Swapping side chains on a minibinder for MepS

A proline at the start of a short helix, with two arginines a turn beyond it, marks this site on MepS, the murein DD-endopeptidase and LD-carboxypeptidase. All structures and outcomes here are computed rather than measured, so real binding may differ.

Target sequence: MKAVDPQYVVTIARSWLGTPYHDQASLKGVGCDCLGLARGVWREVVGPEPFPIPPYSRDWGETGPREVLADGARRMMPEIATSDVVSGALVLFRMQPRAIAKHVGILTGPDQFLHAYERLGVIEEQITPPWRRRIAFAFLFPQR

Starting binder: MFEFAGRVYRLDEFDEEFVDFLLDVIDYLETRRDVPFSPREKRNARRILRQLRRLRRNPRFRRELREAGLDRAFEVVIRFLRRKVRE

Computed backbone of the complex, before any changes:
């Protein structure tokens, strides 16, 4: 599966900067959550979303080793090693040691990534060592 | 030393441990914002707030926060802790 040009992904991702945070939303400039940001970039870069996303809660997937989000991404996107993360990659962060990886971001440069955080909206920030240690899975946006 | 949610932090300068603290509080906020603080947790949060306010007055600290893109996250953490202390 070929990957979309990383710079195109970055350009599209940055067009979401400043979108307010809204749970389960995916509307540029109006509202999105972290998954909604990734879904919006997918729609612009790849095309229609292939699967409906079931409703989710803040504590979903905490009761076991099942990585439901990573498994879903794996069906749609080529996976890369976390040591190979590059600009344009979609990353899933594990925010707590025993939780599933459910926070989503997109690398926009060697040391920067873009994500949606509650109360902050879509922001771009430095991918500091604490953030890098939390990367659990990484994927590339595929060409259709 | 400062305690939040069972972990202990130095909070004396902008470093990796400080960033870990911010991420831990924001994750707590996103998952447990409606859980009230106990009296002990409120005392700890007040101590943390005093330290964060001291750091905020330091121009080098503020510059480092801004360069990392964490200045808004820092203010979100302060507002969250202040609200929990008052509840």
């Amino acid at each position: 599966m070929k990957a979309v040009d990383p710079q195109y992904v970055v350009t599209i991702a940055r067009s979401w900067l400043g979108t307010p945070y809204h749970d389960q939303a995916s509307l540029k400039g109006v509202g999105c959550d972290c998954l909604g940001l990734a879904r919006g970039v997918w729609r612009e870069v790849v095309g229609p979303e292939p699967f409906p996303i079931p409703p989710y809660s803040r504590d979903w997937g905490e009761t076991g080793p099942r990585e439901v989000l990573a498994d879903g991404a794996r069906r749609m996107m080529p996976e890369i090693a976390t040591s190979d993360v590059v600009s344009g990659a979609l990353v899933l962060f594990r925010m707590q040691p025993r939780a599933i990886a459910k926070h989503v971001g997109i690398l926009t440069g060697p040391d920067q990534f873009l994500h949606a955080y509650e109360r902050l909206g879509v922001i771009e920030e430095q991918i500091t060592p604490p953030w890098r240690r939390r990367i659990a899975f990484a994927f590339l946006f595929p060409q259709r | 030393m400062f305690e939040f949610a069972g972990r202990v932090y130095r909070l004396d300068e902008f470093d990796e441990e400080f960033v870990d603290f911010l991420l831990d509080v924001i994750d707590y906020l996103e998952t447990r914002r409606d859980v009230p603080f106990s009296p002990r947790e409120k005392r700890n949060a007040r101590r943390i707030l005093r330290q964060l306010r001291r750091l905020r007055r330091n121009p080098r600290f503020r510059r480092e926060l801004r360069e990392a893109g964490l200045d808004r996250a820092f203010e979100v953490v302060i507002r969250f802790l202040r609200r929990k202390v008052r509840e």

The binder lays helix 1 across that proline, Pro130, and on toward the target's Tyr117, while helix 4 meets the target's Arg119 and Leu120. Each mutant is compared with the parent, the best design so far.

Should the Glu16Gln mutant bind the target worse than the parent?

Prediction: Yes, worse. In helix 1, Glu16 rests on the target's Pro129 and Pro130 and forms a salt bridge with Arg133. Glutamine has a similar shape but no charge, and the mutant cannot be placed reliably, suggesting that the charge matters.

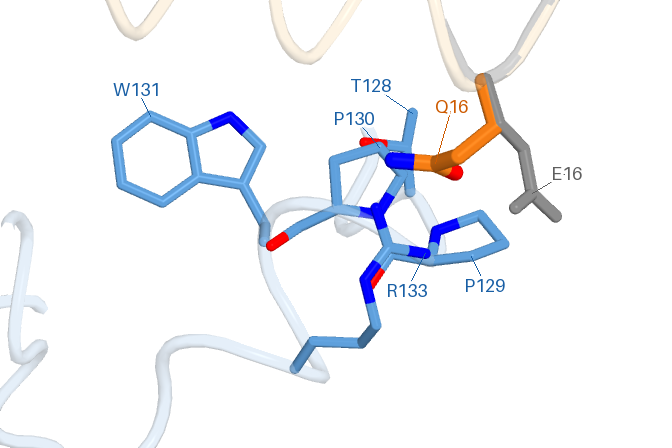
Glu16Gln overlaid on the parent's pose, with the old side chain gray, the new one orange, and target residues, including Pro130 and Arg133, blue. The close-ups each come from a single predicted structure, whose polar contacts are dashed; the text goes by what most predictions agree on, which may be fewer bonds.

Does Glu16Asp bind less well than the parent?

Prediction: No, about as well, and the parent stays. The shorter aspartate keeps both proline contacts but loses the salt bridge, and the binder's Glu30 loses a backbone hydrogen bond to the target's Arg58. Taken with glutamine, this suggests that negative charge here counts for more than that particular bridge.

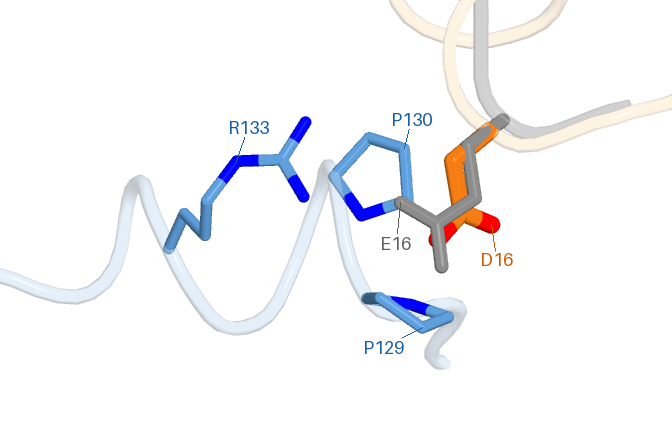
Glu16Asp beside the target's Pro129, Pro130 and Arg133.

How does Val19Phe change affinity?

Prediction: It probably lowers it. Val19, in helix 1, sits against the target's Pro130. With phenylalanine no dependable complex emerges, perhaps because the ring is too bulky for so close a contact.

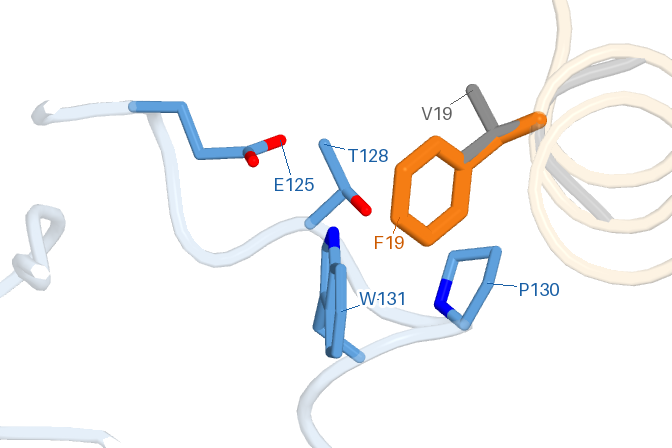
Val19Phe overlaid on the parent's pose near the target's Pro130 and Trp131.

Would Glu16Tyr, Asp20Gln and Leu23Ala together weaken binding?

Prediction: Yes. All three original residues touch the target's Pro130. Both acids pair with its Arg133, Asp20 also pairs with Arg134, and Leu23 lies against Trp131 and Arg134. The mutant's placement is uncertain. Losing two charges and a hydrophobic contact could explain this, though no swap can be singled out.

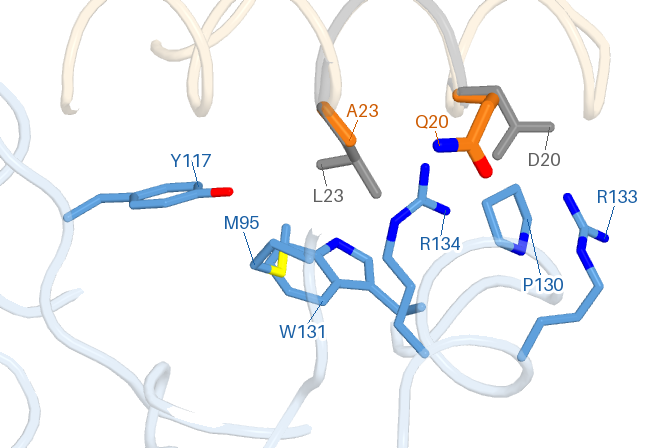
Leu23Ala and Asp20Gln overlaid on the parent's pose near the target's Pro130, Trp131, Arg133 and Arg134.

Does the mutant with Glu16Asp, Glu17Asp and Arg83Glu bind less well?

Prediction: No, it binds better and becomes the parent. In helix 4, Arg83 sits near the target's equally positive Arg119, and glutamate turns that repulsion into a salt bridge. This is the likeliest cause, although it is not tested alone: Glu16Asp by itself is neutral, and position 17 has no lasting target contact with either side chain.

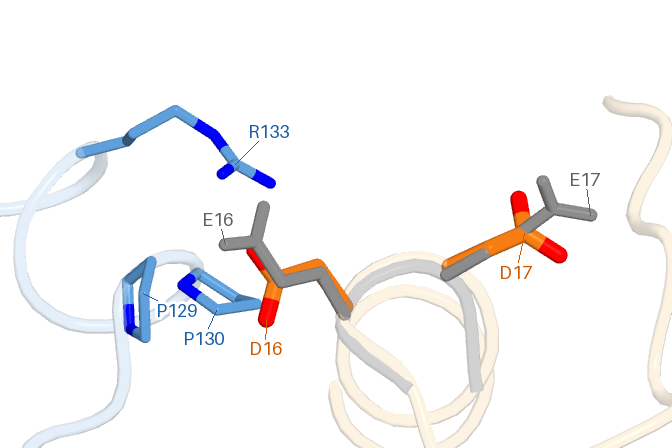
Glu16Asp and Glu17Asp with the target's Pro129, Pro130 and Arg133.

How do Asp27Trp and Glu30Asn change affinity?

Prediction: They probably lower it. Further along helix 1, Asp27 touches the target's Met95 and hydrogen-bonds to Gln96, while Glu30 lies against Tyr117 and Glu118, bonding to the latter's backbone. The mutant finds no convincing fit. Tryptophan may crowd its site, and asparagine may be too short for the backbone bond.

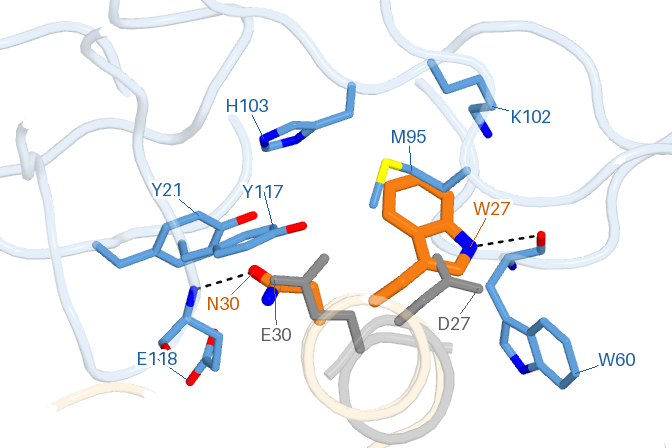
Asp27Trp and Glu30Asn among the target's Trp60, Met95, Tyr117 and Glu118.

Should Asp20Val bind worse than the parent?

Prediction: Yes, far worse. The binder's Asp20 rests on the target's Pro130 and bridges both Arg133 and Arg134. Valine offers those arginines neither charge nor hydrogen bonds, which probably explains why no reliable complex forms.

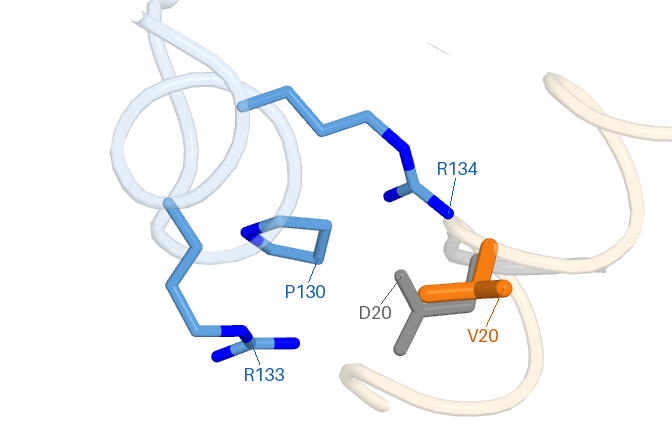
Asp20Val beside the target's Pro130, Arg133 and Arg134.

Does Asp27Gly bind less well than the parent?

Prediction: Yes, much less well, with no trustworthy placement. Glycine removes the side chain that meets the target's Met95 and Gln96, and its flexibility may also loosen helix 1.

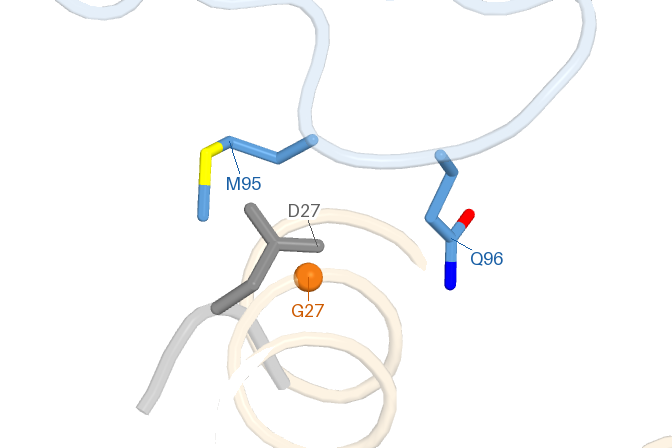
Asp27Gly beside the target's Met95 and Gln96.

What do Asp27Ser and Val76Ser do to affinity?

Prediction: They probably lower it. Ser27 keeps the hydrogen bond to the target's Gln96 but leaves Met95. In helix 4, Val76 covers the target's Arg119 and Leu120, whereas serine only grazes Arg119. The binder's Leu29 also leaves Arg119, and its Glu30 trades Tyr117 and the Glu118 backbone bond for the target's Trp60 and a salt bridge with Arg58, ending up near Glu118's negative charge. Reduced nonpolar contact at either swapped position could be responsible.

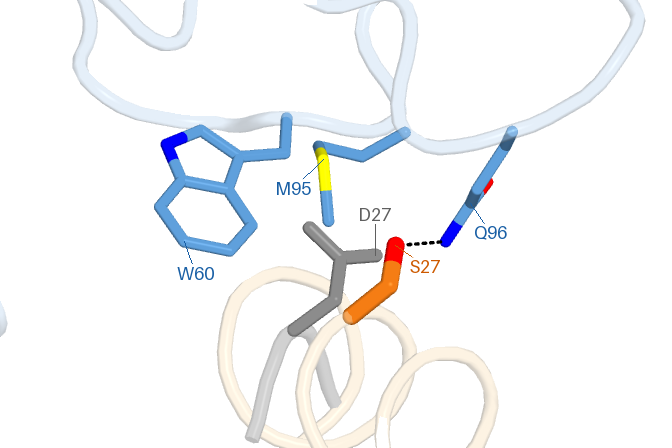
Asp27Ser near the target's Trp60, Met95 and Gln96.

Would Asp27Ser with Thr31Asn bind worse than the parent?

Prediction: Yes, far worse. In the parent, Asp27 meets the target's Met95 and Gln96, and Thr31, a turn along, touches Glu62. The mutant has no clear pose, so its contacts cannot show how the two swaps share the loss.

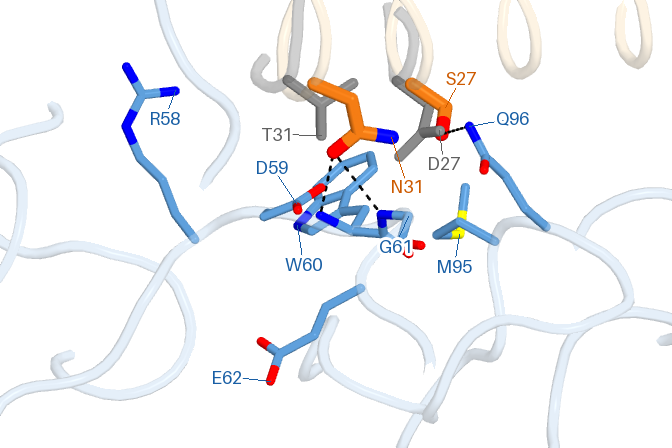
Thr31Asn and Asp27Ser near the target's Glu62, Met95 and Gln96.

Does Leu29Ile with Val76Ala bind less well?

Prediction: Yes, much less well. The binder's Leu29 and Val76 meet the target's Arg119 from different helices, and Val76 also touches Leu120. Isoleucine branches closer to the backbone and alanine is smaller, so either could spoil this packing, although the mutant's position is too uncertain to tell.

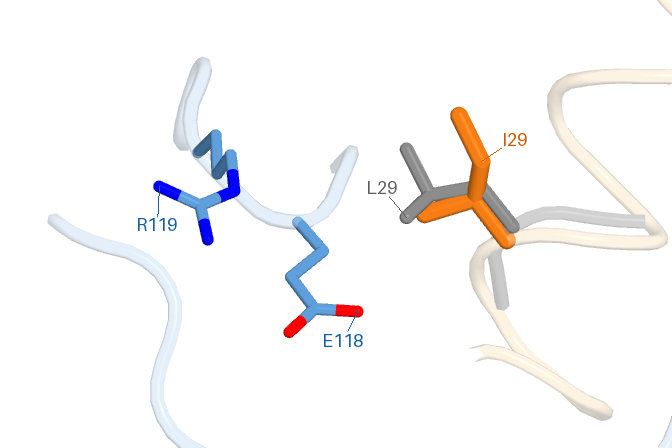
Leu29Ile beside the target's Glu118 and Arg119.

How do Glu30Gln and Glu67Arg change affinity?

Prediction: They probably raise it, and both are carried forward. Gln30 keeps the contacts with the target's Tyr117 and Glu118, including the backbone bond, while shedding a negative charge beside that glutamate. In helix 3, Glu67 only brushes the target's Gln126, whereas Arg67 makes a backbone hydrogen bond with it. Either swap could help.

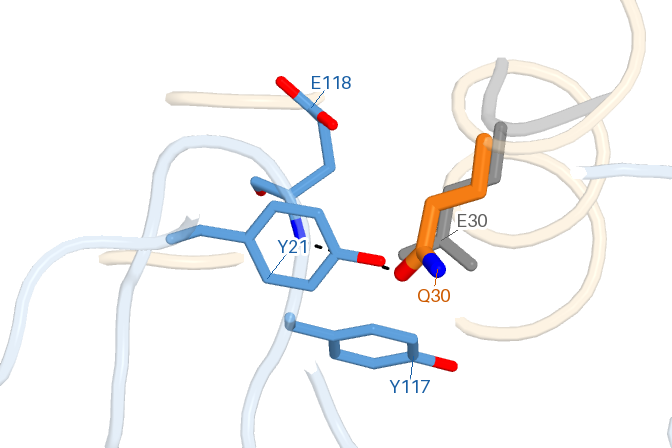
Glu30Gln beside the target's Tyr21, Tyr117 and Glu118.

Should Arg67Gln bind worse than the parent?

Prediction: No, about the same, and Arg67 stays. Glutamine loses the bond to the target's Gln126, and the binder's Asp16 and Asp20 slip off Pro129 and Pro130, respectively. The bond therefore seems dispensable, hinting that the previous gain comes from Gln30 or from removing the acid at position 67.

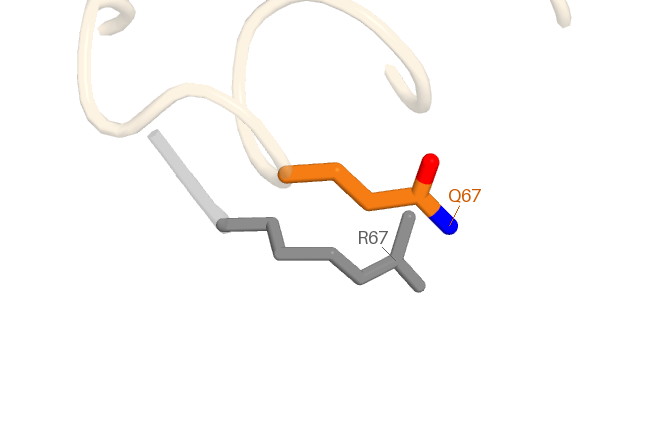
Arg67Gln, with no target residue near enough to draw.

Does Arg72Met bind less well than the parent?

Prediction: Yes, less well. In helix 4, Arg72 lies against the target's Leu120 and hydrogen-bonds to its backbone. Methionine preserves the packing, but its side chain cannot donate that bond, a plausible reason for the decline.

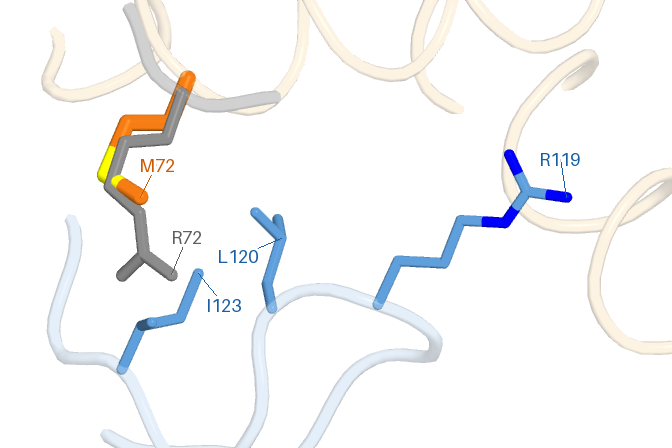
Arg72Met near the target's Arg119, Leu120 and Ile123.

How does Ala5Glu change affinity?

Prediction: It probably raises it, and this mutant becomes the parent. Position 5 lies in a binder loop with no consistent target contact before or after, and elsewhere Gln30 merely stops packing against the target's Glu118. The contacts do not explain the gain.

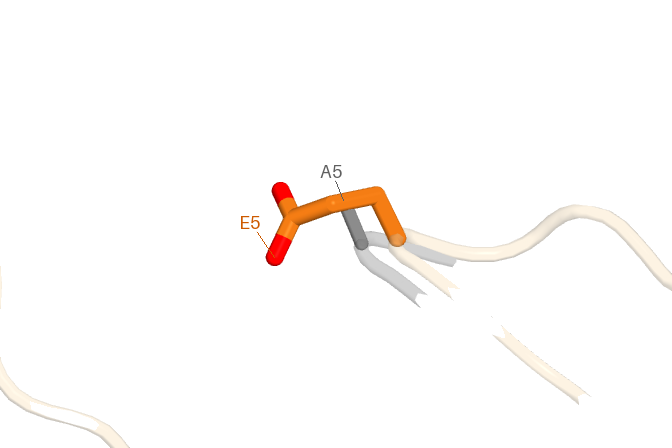
Ala5Glu, with no target residue near enough to draw.

Would Gln30Arg bind worse than the parent?

Prediction: Yes, far worse. In this parent, Gln30 touches the target's Tyr117 and hydrogen-bonds to Tyr21 and the Glu118 backbone. Arginine yields no credible arrangement. It may be too long for the space, or be repelled by the target's nearby Arg58.

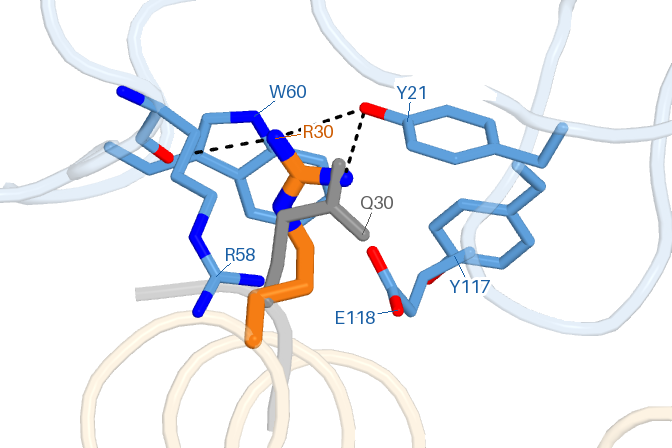
Gln30Arg among the target's Tyr21, Arg58, Tyr117 and Glu118.

Does the mutant with Arg7His, Ile26Asn and Gln30Asn bind less well?

Prediction: Yes, much less well, and its placement is unresolved. Replacing Arg7, in strand 2, might ease repulsion from the target's Arg134. However, Ile26Asn puts a polar group where isoleucine meets the target's Tyr117 ring, and Gln30Asn shortens a hydrogen-bonding side chain. Their separate effects remain unknown.

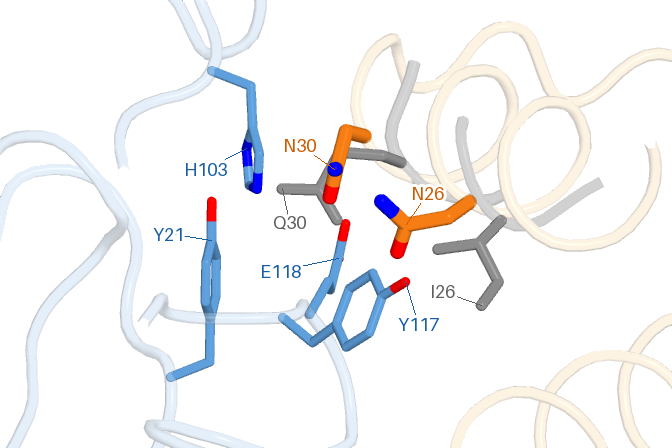
Gln30Asn and Ile26Asn near the target's Tyr21, His103, Tyr117 and Glu118.

What does Ala73Gln do to affinity?

Prediction: It probably raises it greatly, and the swap is kept. In helix 4, Ala73 scarcely reaches the target's Leu120. Glutamine settles against Tyr117 and Leu120 and hydrogen-bonds to Glu125, apparently filling unused space. Other contacts shift: the binder's Arg67 regains its bond with Gln126, and Arg33 stops packing against Glu118 and nears the positive Arg119. The binder's Gln30 rests on Glu118 again but loses Tyr117 and the backbone bond. The new contacts seem to outweigh those costs.

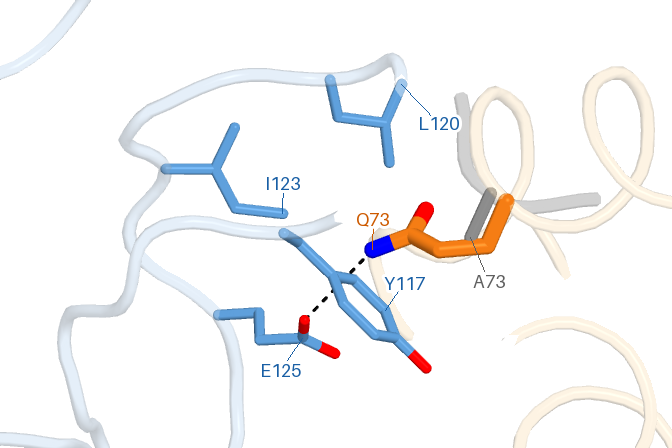
Ala73Gln among the target's Tyr117, Leu120, Ile123 and Glu125.

That mutant is the best design overall, predicted to bind far better than the start. It carries Ala5Glu, Glu16Asp, Glu17Asp, Glu30Gln, Glu67Arg, Ala73Gln and Arg83Glu.

Final binder: MFEFEGRVYRLDEFDDDFVDFLLDVIDYLQTRRDVPFSPREKRNARRILRQLRRLRRNPRFRRELRRAGLDRQFEVVIRFLREKVRE

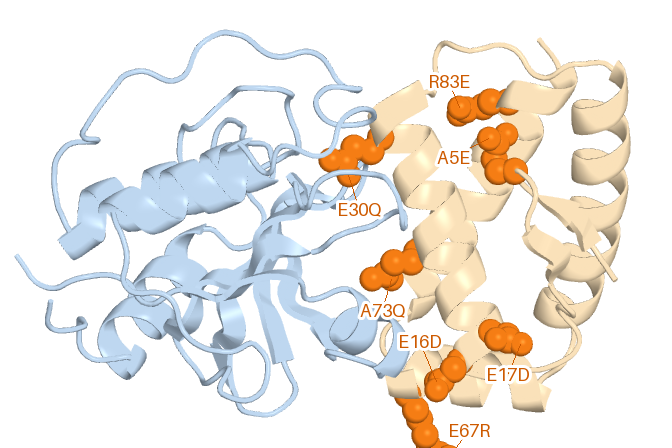
The whole final complex, with the target pale blue, the binder pale orange, and side chains that differ from the start as orange spheres.

What does this target want from a binder?

Along helix 1, the predictions favor acids at binder positions 16 and 20, facing the target's Arg133 and Arg134, and a compact Val19 on Pro130. Hydrophobic Leu23, Ile26 and Leu29 extend the contact, though they are tested only alongside other swaps. Aspartate is favored at position 27, against the target's Met95 and Gln96, and glutamine suits position 30, beside Glu118.

On helix 4, they favor arginine at 72 and valine at 76 around the target's Leu120, and especially glutamine at 73, long enough to reach Tyr117 and Glu125. An acid at 83 appears to suit the target's Arg119, and glutamate at loop position 5 helps for reasons that are unclear. The predictions disfavor removing the charge at 16 or 20, an aromatic ring at 19, glycine at 27, arginine at 30, methionine at 72, and combinations that trim the hydrophobic contacts.